# Mutating an antibody Fv against a universal stress protein

The target is a universal stress protein from Nitrososphaerota: MTMMQKVNDRKTFSKILVAIHDPRKSADRAVNYAIKLAEDYDARLVILYIIRGDANVHTVNLQSHIIQLKREAEAYFIKISEKIHKHSNKENIIRVKTEIIASIRIADAIVSYAKDKHIDLIIIGTRGRSKLKSIVLGSVALDVVRHAHCPVLTVK

The starting design is an antibody Fv: VH: QVQLVQSGAEVKKPGASVKVSCKASGYTITNYDIHWVRQAPGQGLEWMGYIDPDDGETSYHQNFKDRVTMTRDTSISTAYMELSRLRSDDTAVYYCARPRNFFSDSDTLAIWGQGTTVTVSS VL: DIVMSQSPSSLSASVGDRVTITCKSSQSVFNKRKLVDILAWYQQKPGKSPKLLIYWPTVRLSGVPDRFSGSGSGTDFTLTISSLQPEDFATYYCQQSQNGTTFGQGTKLEIK

Folding the sequences together gives this model.
Amino acid sequence: MTMMQKVNDRKTFSKILVAIHDPRKSADRAVNYAIKLAEDYDARLVILYIIRGDANVHTVNLQSHIIQLKREAEAYFIKISEKIHKHSNKENIIRVKTEIIASIRIADAIVSYAKDKHIDLIIIGTRGRSKLKSIVLGSVALDVVRHAHCPVLTVK
Amino acid sequence: QVQLVQSGAEVKKPGASVKVSCKASGYTITNYDIHWVRQAPGQGLEWMGYIDPDDGETSYHQNFKDRVTMTRDTSISTAYMELSRLRSDDTAVYYCARPRNFFSDSDTLAIWGQGTTVTVSS
Amino acid sequence: DIVMSQSPSSLSASVGDRVTITCKSSQSVFNKRKLVDILAWYQQKPGKSPKLLIYWPTVRLSGVPDRFSGSGSGTDFTLTISSLQPEDFATYYCQQSQNGTTFGQGTKLEIK
């Protein structure tokens, strides 16, 4: 709960990225944390949705399939924008940018995007599946943690 | 209810400058780029550049880079485009426009201002 | 700049006709990060601001009648109006934003 207070000199986080590559419950929770942290730190929020570029190359109509995936991402962003609206007011406007990209190598795309955009915190959901009681990190989340230039918050 | 409302028509002499305003309402101006597009009489659309109202970063088309300045005042939700050293061929309608949605996809201009006519004549 | 060439420059057609407007870019407008062509179509009536019709060459903006359709890829794109209505009298522009932003020179559609 110590993160409820703003840092009052130099911001600890000025630009926060939440990366979405598998829109399930852990992604929803990652978005919720990102919104709260952006509000608490008065940070810019970037929401990155990554479409897996290779999963759908088997279709004859590749562009039509990609457009369908982009429209699904847009529907998810509309849901997010409603959440952001509920947190925003005239005195605490959340400054947010969103982007949809496609990549074969999702973790590499997240890490290089974060570096290029000067992100100082990456937030990413886990796959959330566990054969044990512990949290199992998906391969994307693990690779992002390993290779990121900045702190990574993984959300179960 | 999202709209962009521009300042009124201007008449200028060659060599002068003009500053057109674009007031945003119904959304948070810092979340979307603002583009400027002009149209000379009887001619097509000409993209001039954009500004990110969040940080003030700009991108100008090469044809305008040395004469155009795009600015904003987020406290009044307003973007500005100033064109200096006006010539008679700068006579045009100047539009501000905003991307379609919340996405940082600034390649589709769905919300347009009403246009501002700038006439440059001696 | 990517040059956008529209054809025809103008045309006349009757209500109910099927009309086709083409747009050709000097280089590909396909975006490898977004995996779509960054191309849009606009309608502009005299004295009015442009109106977005179609983006990602084939996707209609909400509220645009389904008689408008877009197709094409890479460098060659087409706007089709399947059954022309009186309110479709306008100038139509294509636009790319893969590299900078450029518009086609426009196609003036006159009814009758």
């Amino acid at each position: 709960m110590t993160m409820m207070q703003k840092v009052n000199d130099r911001k600890t986080f000025s630009k926060i990225l939440v990366a979405i590559h598998d829109p399930r419950k852990s992604a929803d929770r990652a978005v919720n944390y990102a919104i709260k942290l952006a509000e608490d730190y008065d940070a810019r929020l970037v929401i990155l949705y990554i479409i897996r570029g290779d999963a759908n190359v088997h279709t004859v109509n590749l562009q039509s399939h990609i457009i369908q995936l982009k429209r699904e991402a847009e529907a998810y962003f509309i849901k997010i924008s409603e959440k952001i609206h509920k947190h925003s007011n005239k005195e605490n406007i959340i400054r947010v940018k969103t982007e949809i990209i496609a990549s074969i190598r999702i973790a590499d795309a997240i890490v290089s995007y974060a570096k290029d955009k000067h992100i100082d915190l990456i937030i990413i959901g886990t796959r959330g599946r566990s054969k044990l009681k512990s949290i199992v990190l998906g391969s994307v989340a693990l690779d992002v943690v390993r290779h990121a230039h900045c702190p990574v918050l993984t959300v179960k | 209810q999202v709209q962009l409302v521009q300042s009124g028509a201007e008449v200028k002499k060659p060599g002068a400058s003009v500053k057109v305003s674009c007031k945003a309402s119904g959304y948070t101006i810092t979340n979307y780029d603002i583009h400027w597009v002009r149209q000379a009489p009887g001619q097509g659309l000409e993209w001039m550049g954009y500004i990110d109202p969040d940080d003030g970063e700009t991108s100008y088309h090469q044809n305008f880079k040395d004469r155009v300045t795009m600015t904003r005042d987020t406290s009044i939700s307003t973007a500005y485009m100033e064109l200096s050293r006006l010539r008679s061929d700068d006579t045009a309608v100047y539009y501000c426009a905003r991307p379609r949605n919340f996405f940082s996809d600034s390649d589709t201009l769905a919300i347009w201002g009403q246009g501002t006519t700038v006439t440059v004549s001696s | 700049d990517i040059v956008m060439s529209q054809s025809p420059s103008s045309l006349s057609a009757s209500v109910g006709d099927r009309v086709t407007i083409t747009c050709k870019s000097s280089q590909s407008v396909f975006n490898k990060r977004k995996l779509v062509d960054i191309l849009a179509w606009y309608q502009q009536k005299p004295g009015k601001s442009p109106k977005l019709l179609i983006y990602w060459p084939t996707v209609r903006l909400s509220g645009v009648p389904d008689r408008f359709s877009g197709s094409g890829s890479g460098t060659d794109f087409t706007l089709t109006i399947s059954s022309l209505q009186p309110e479709d009298f306008a100038t139509y522009y294509c636009q790319q934003s893969q590299n900078g932003t450029t518009f086609g020179q426009g196609t003036k559609l006159e009814i009758k």

Every structure and effect described here is computed, not measured. H: and L: mark the antibody's heavy and light chains, unprefixed residues belong to the target, and numbering is sequential along each chain.

The heavy chain sits against a target strand, hydrogen-bonding to Val96, Lys97 and Thr98, with H:Phe102 and H:Phe103 of CDR-H3 packed alongside. Salt bridges join H:Asp52 to Lys97, H:Asp54 to Arg44 and Arg95, and H:Arg100 to Glu74. The light chain covers the helix from Gln63 to Glu74 and reaches Ala102. This design is the first reference, meaning the best so far, from which each mutant is made and against which it is judged.

1. Predicted binding with H:p.Asp52Ser, L:p.Phe30Trp, L:p.Arg33Phe and L:p.Val36Tyr worsens sharply. Serine lacks the charge that pairs H:Asp52 with Lys97, and tyrosine may crowd Lys70, where L:Val36 rests. The mutant cannot be placed reliably on the target, so both explanations are inferences from the old contacts.

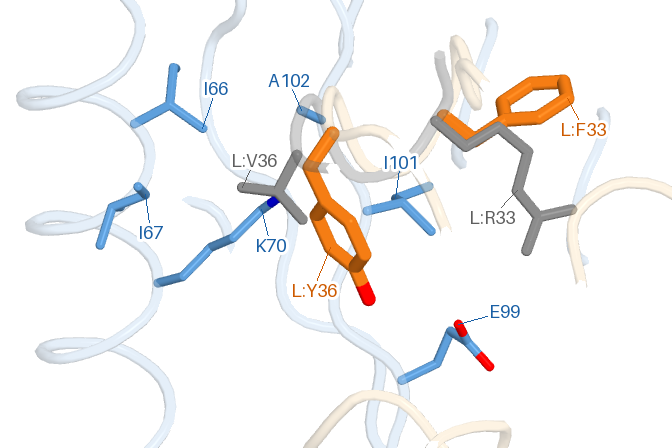
L:p.Arg33Phe and L:p.Val36Tyr near Lys70 and Ala102, with old side chains gray, new ones orange and target residues blue. Here and below, any dashes link polar atoms that lie close in one sampled model; the text goes by what most predictions agree on, which may be fewer bonds.

2. The likely effect of H:p.Asn31Ile, H:p.Asn101Thr, L:p.Phe30Arg and L:p.Asp37Gly is that modelled binding gets much weaker. In the reference, H:Asn31 hydrogen-bonds to the Val96 backbone and L:Asp37 to Gln63. Neither replacement has a side chain that can do this, which may explain why no dependable binding geometry emerges.

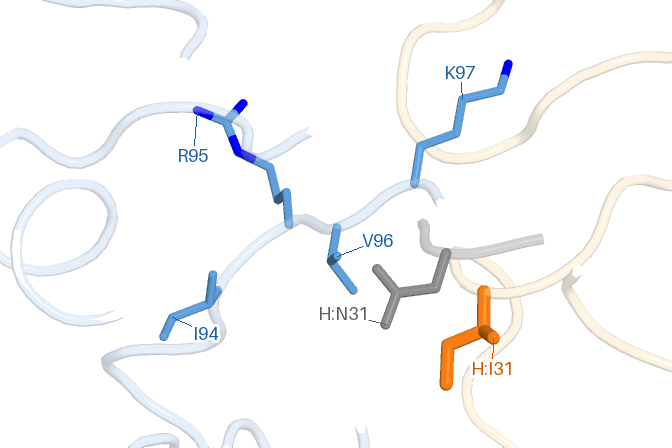
H:p.Asn31Ile beside Arg95, Val96 and Lys97.

3. The mutant with L:p.Arg33Ser, L:p.Leu35Asp and L:p.Asp37Glu is predicted to be strongly affinity-reducing. L:Leu35 nestles against Ile66 and Ala102, nonpolar neighbours that would poorly compensate an aspartate for shedding its water. This is only a plausible cause, since the mutant's placement is uncertain.

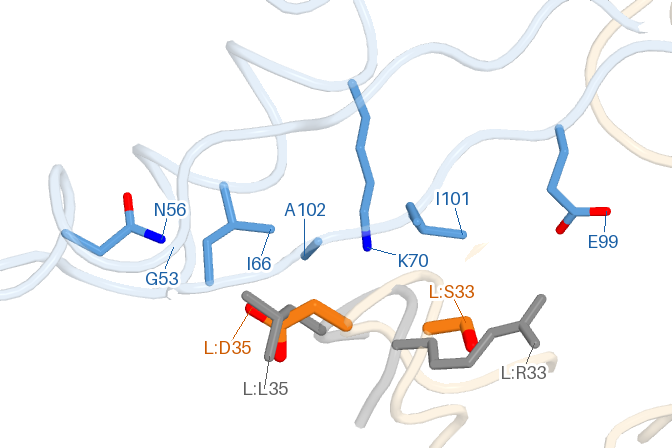
L:p.Leu35Asp and L:p.Arg33Ser near Ile66, Ile101 and Ala102.

4. Following H:p.Asn31Val, H:p.Phe103Lys, H:p.Ser104Lys and L:p.Trp56Lys, the antibody is expected to bind far more weakly. It gives up the broad ring lying across Ile67, Lys70 and Glu74, along with the amide bonded to Val96. The added lysines might also repel Lys70 and Lys97, though there is no trustworthy complex to inspect.

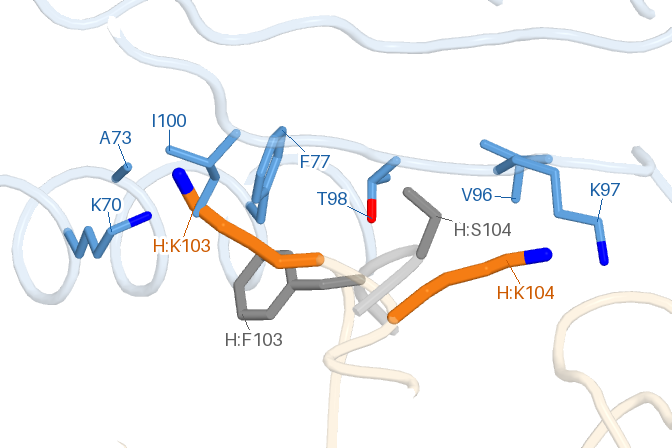
H:p.Phe103Lys and H:p.Ser104Lys, laid onto the reference pose, near Phe77, Lys97 and Thr98.

5. Predicted binding with H:p.Asn101Thr, H:p.Phe103Ser and H:p.Ser104Thr roughly holds. H:Ser103 keeps the backbone hydrogen bond to Thr98 but loses the ring's packing against Glu74, Phe77 and Thr98. Both threonines only graze the target, while H:Asn31 gains packing with Val96. The ring appears dispensable here, and the reference stays.

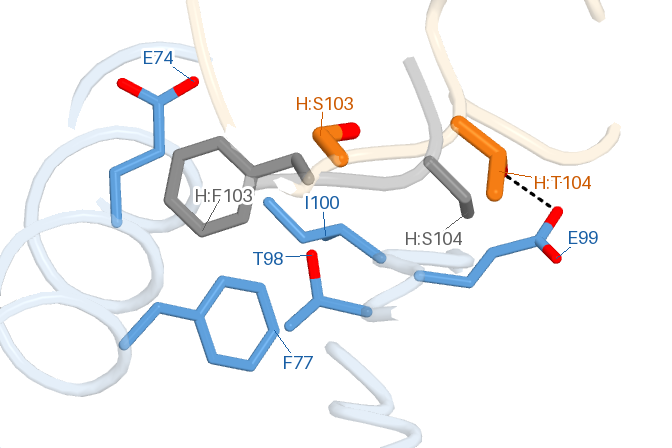
H:p.Phe103Ser and H:p.Ser104Thr beside Phe77, Thr98 and Glu99.

6. The likely effect of H:p.Phe102Met, H:p.Phe103Ser, H:p.Ser104Thr and L:p.Lys34Thr is that modelled binding gets stronger. H:Met102 lets go of Ile84 but bonds backbone to backbone with Thr98, and H:Ser103 adds a hydrogen bond to the Thr98 backbone. H:Thr104 leans on Lys97 and bonds to Glu99, while L:Thr34 only brushes Lys70. Hydrogen bonds also appear from H:Tyr32 to Ser81 and H:Asn101 to Glu74. Mutant 5 shares two of these mutations, so the difference presumably involves H:Met102, L:Thr34 or keeping H:Asn101. This becomes the reference.

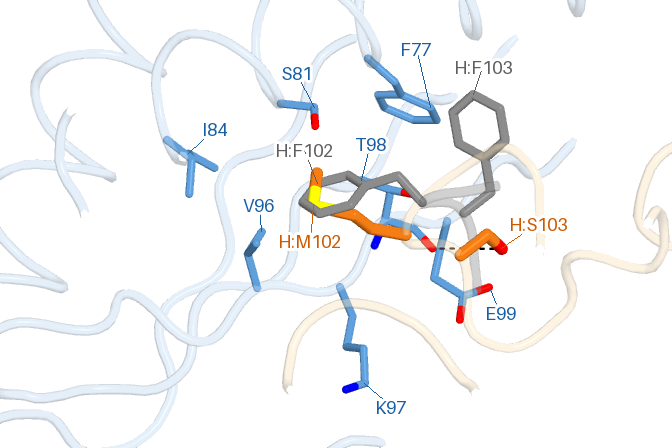
H:p.Phe102Met and H:p.Phe103Ser near Ser81, Val96 and Thr98.

7. The mutant with H:p.Thr28Ile, H:p.Thr30Leu and L:p.Thr101Val is predicted to be affinity-enhancing. H:Ile28 turns a glancing contact with His85 into packing, and H:Leu30 trades a backbone bond to Lys97 for contact with Ile93. L:Val101 makes no lasting contact. Added nonpolar surface on CDR-H1 probably outweighs the losses, which include the H:Tyr32 bond to Ser81. All three mutations enter the reference.

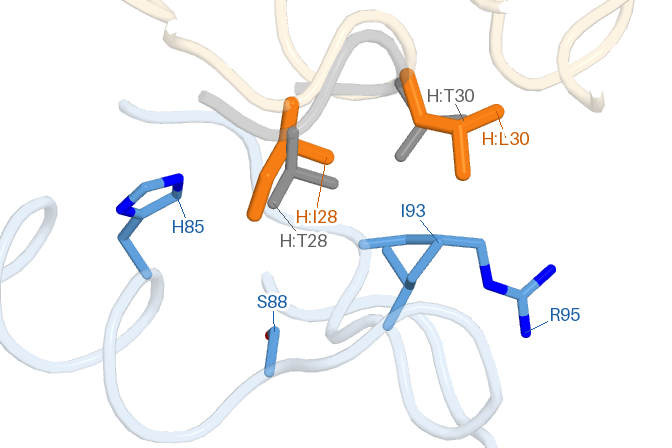
H:p.Thr30Leu and H:p.Thr28Ile beside His85, Ile93 and Arg95.

8. Following H:p.Asp52Thr, H:p.Ser103Asp and L:p.Arg33Tyr, the antibody is expected to bind far more weakly. The H:Asp52 salt bridge to Lys97 disappears, as does the one L:Arg33 now makes with Glu99, and light-chain contacts with Ile67 and Lys70 loosen. H:Asp103 still holds Thr98 but may sit unfavorably close to acidic Glu99.

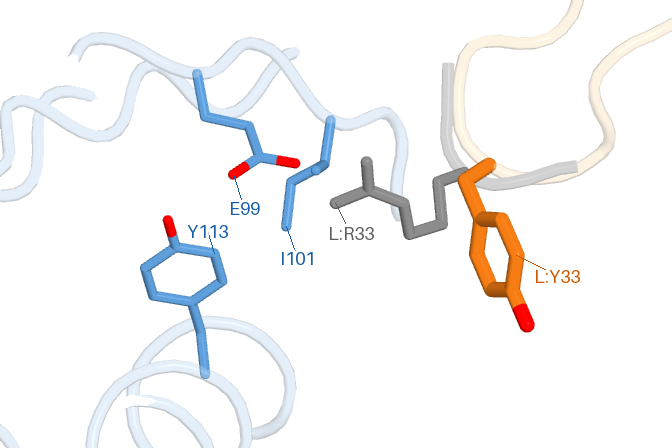
L:p.Arg33Tyr near Glu99, Ile101 and Tyr113.

9. Predicted binding with H:p.Ile28Thr, H:p.Thr104Glu, L:p.Arg33Ile and L:p.Thr34Ser worsens. The likeliest cause is H:Glu104, which replaces hydrogen bonds to Thr98 and Glu99 with a negative charge beside Glu99. Meanwhile, L:Ser34 drops a hydrogen bond to Lys70, H:Thr28 swaps His85 packing for a hydrogen bond, and L:Ile33 exchanges the Glu99 salt bridge for contact with Ile101.

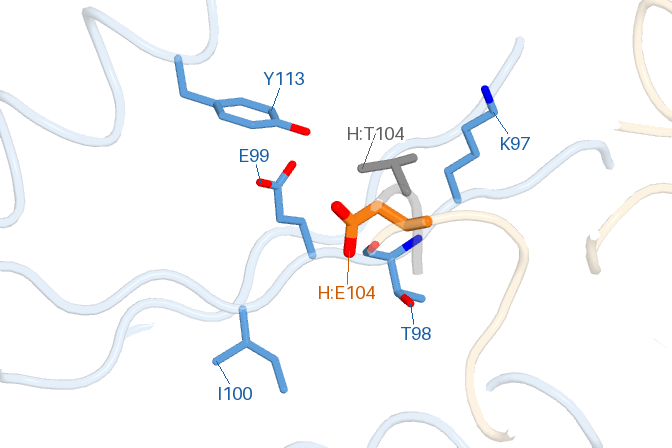
H:p.Thr104Glu beside Lys97, Thr98 and Glu99.

10. The likely effect of H:p.Asp105Leu, H:p.Asp107His, L:p.Asn31Ser and L:p.Arg33Ile is that modelled binding gets stronger. H:Asp105 holds a like charge near Glu99, whereas leucine packs against it, plausibly relieving repulsion. L:Ile33 again gives up the salt bridge for Ile101, keeping its backbone bond to Ala102. The other two positions have no persistent contacts. Elsewhere, H:Ser103 bonds to Glu99, H:Asp54 pairs with Arg95, and H:Ile28 takes over Ile93 from H:Leu30, although H:Met102 loses its bond to Thr98. This becomes the reference.

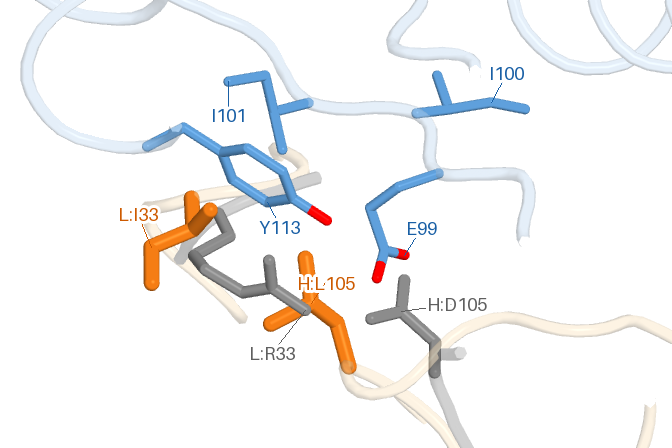
L:p.Arg33Ile and H:p.Asp105Leu near Glu99 and Ile101.

11. The mutant with H:p.Leu30Trp, H:p.Arg100Leu, H:p.Thr104Ser and L:p.Phe30Arg is predicted to be affinity-reducing. H:Ser104 preserves the bonds to Glu99, and H:Trp30 covers Ile93 as well as Arg95. Suspicion therefore falls on the lost H:Arg100 salt bridge to Glu74, or on L:Arg30 leaving His58 to bond with Gln63.

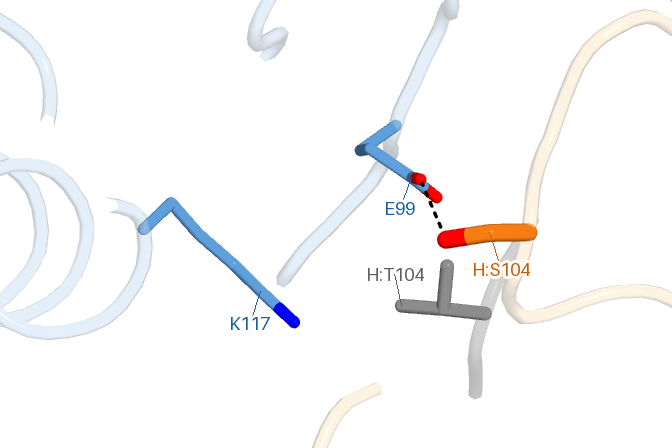
H:p.Thr104Ser beside Glu99 and Lys117.

12. Following H:p.Leu30Pro, H:p.Asp54Leu, H:p.Leu105Gln and L:p.Phe30Asp, the antibody is expected to bind far more weakly. H:Leu54 still touches Arg95 but cannot form salt bridges with it or Arg44, probably a major cost. L:Asp30 loses His58, H:Pro30 shifts from Arg95 to Ile93, and H:Gln105 stays against Glu99.

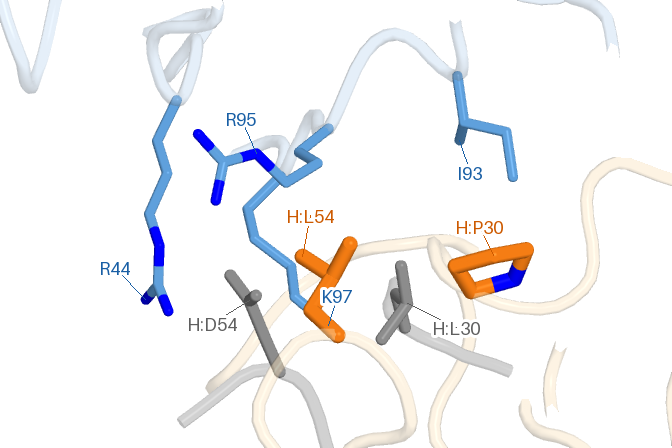
H:p.Asp54Leu and H:p.Leu30Pro near Arg44, Ile93 and Arg95.

13. Predicted binding with H:p.Ile29Phe, H:p.Asn101Thr and L:p.Gln98Leu roughly holds. Only H:Asn101 has a steady contact to lose, a hydrogen bond to Glu74. Threonine scarcely reaches that residue, suggesting the bond contributes little. The reference is unchanged.

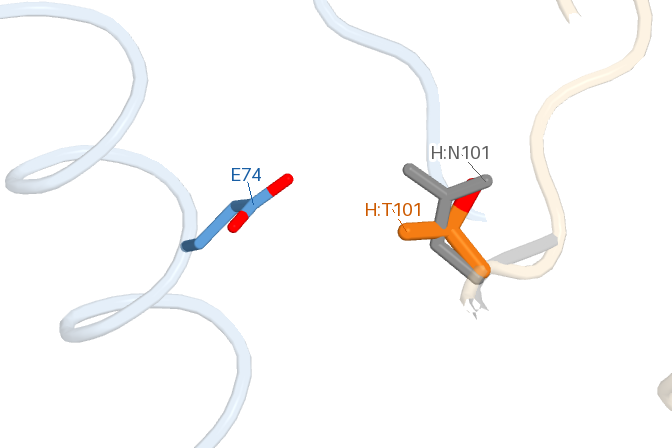
H:p.Asn101Thr beside Glu74.

14. The likely effect of H:p.Asn31Asp, H:p.Asp54Gln, L:p.Lys32Phe and L:p.Trp56Ala is that modelled binding gets much weaker. Glutamine removes the charge facing Arg44 and Arg95, and alanine cannot span the helix as L:Trp56 does. Both chains may lose an anchor, though the new arrangement is too uncertain to read.

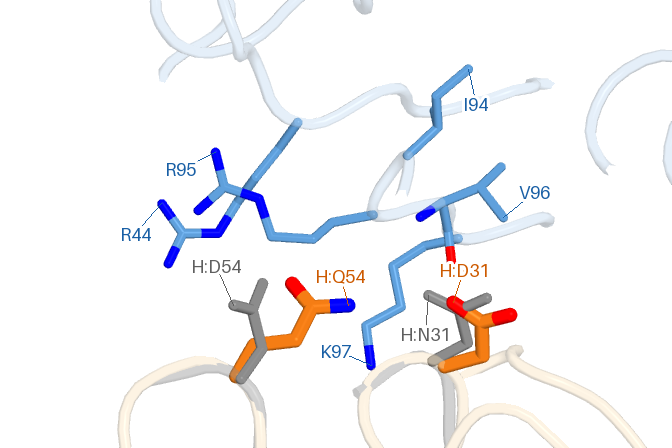
H:p.Asp54Gln and H:p.Asn31Asp, laid onto the reference pose, near Arg44, Arg95 and Val96.

15. The mutant with H:p.Asn31Leu, H:p.Leu105Ile, L:p.Ile33Leu and L:p.Val36His is predicted to be affinity-reducing. H:Leu31 merely skims the strand where asparagine bonds to Val96 and Lys97, a probable contributor. L:Leu33 loses Ile101, and L:His36 loses Ile67 while gaining a hydrogen bond to Lys70. H:Ile105 remains against Glu99.

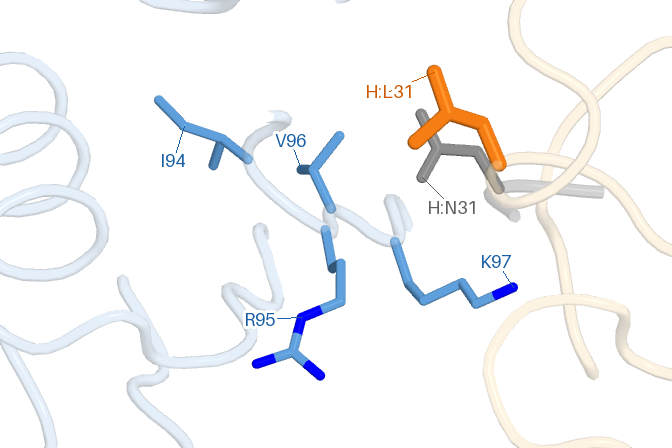
H:p.Asn31Leu beside Ile94, Val96 and Lys97.

16. Following H:p.Met102Leu, H:p.Ser103Tyr, L:p.Phe30Tyr and L:p.Trp56Phe, the antibody is expected to bind far more weakly. Tyrosine may fit poorly where H:Ser103 bonds to Glu99, and phenylalanine offers the helix less surface than tryptophan. However, the starting design accommodates H:Phe103, and without a credible new structure the contacts do not settle the cause.

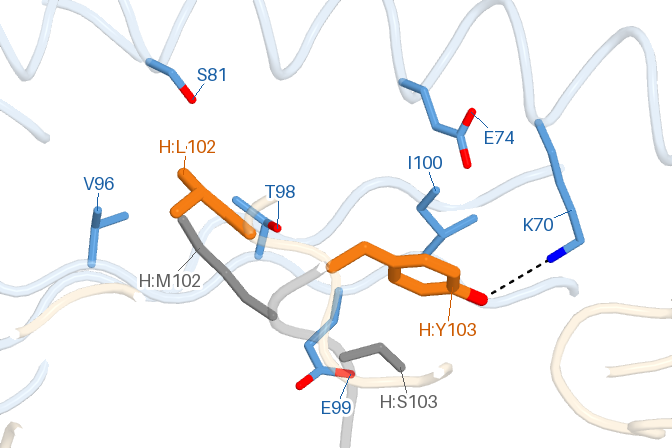
H:p.Met102Leu and H:p.Ser103Tyr near Val96, Thr98 and Glu99.

17. Predicted binding with H:p.Asp54Trp, H:p.Met102Leu, H:p.Thr104Glu and L:p.Phe30Thr worsens sharply. H:Trp54 lies against Arg44 and Arg95 without balancing their charges. H:Glu104 gains a salt bridge to Lys97 but again faces Glu99. H:Leu102 loses Val96 and Lys97, and L:Thr30 loses His58. The new salt bridge apparently cannot repay these costs.

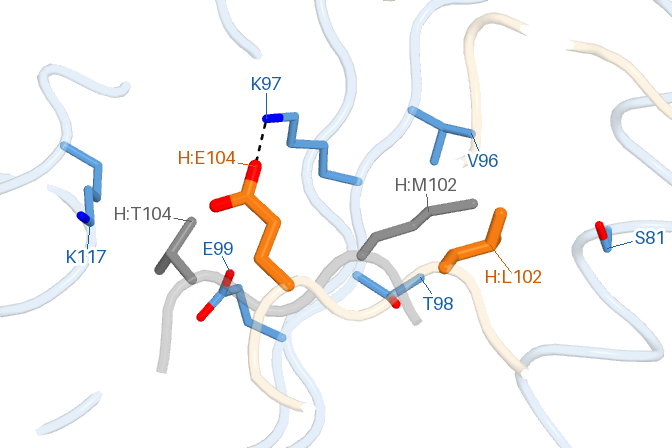
H:p.Thr104Glu and H:p.Met102Leu near Lys97, Thr98 and Glu99.

The best design is mutant 10, which also carries the mutations of mutants 6 and 7 and is predicted to bind far better than the start: VH: QVQLVQSGAEVKKPGASVKVSCKASGYIILNYDIHWVRQAPGQGLEWMGYIDPDDGETSYHQNFKDRVTMTRDTSISTAYMELSRLRSDDTAVYYCARPRNMSTLSHTLAIWGQGTTVTVSS VL: DIVMSQSPSSLSASVGDRVTITCKSSQSVFSKITLVDILAWYQQKPGKSPKLLIYWPTVRLSGVPDRFSGSGSGTDFTLTISSLQPEDFATYYCQQSQNGVTFGQGTKLEIK

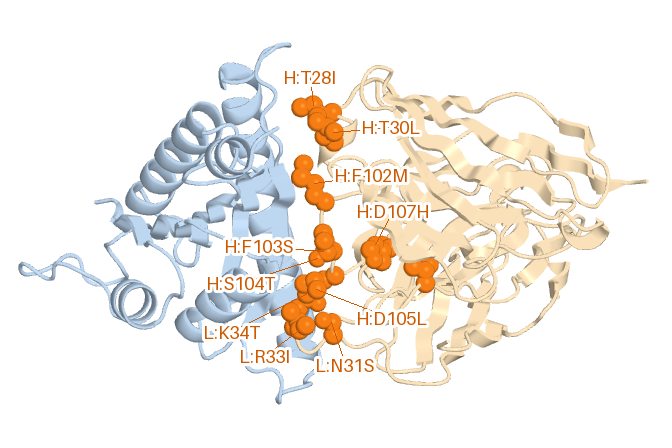
The final complex, with the target pale blue, the binder pale orange and side chains that differ from the start as orange spheres.

The predictions favor a binder that matches this target's charges: aspartates at H:52 and H:54 for Lys97, Arg44 and Arg95, and arginine at H:100 for Glu74. Along the strand, they favor asparagine at H:31, flexible methionine at H:102 and small hydroxyl side chains at H:103 and H:104. Hydrophobic packing completes the interface, with L:Leu35, L:Val36 and L:Trp56 on the helix, L:Phe30 on His58, L:Ile33 on Ile101, H:Leu105 on Glu99, and H:Ile28 and H:Leu30 on Ile93 and Arg95.

Because the mutations come in groups, each positional preference is an inference. Taken together, the predictions argue against removing the H:Asp52, H:Asp54 or H:Arg100 salt bridges, replacing H:Asn31, shrinking L:Trp56, putting an acid at L:35, or placing negative charge at H:103 to H:105, next to Glu99.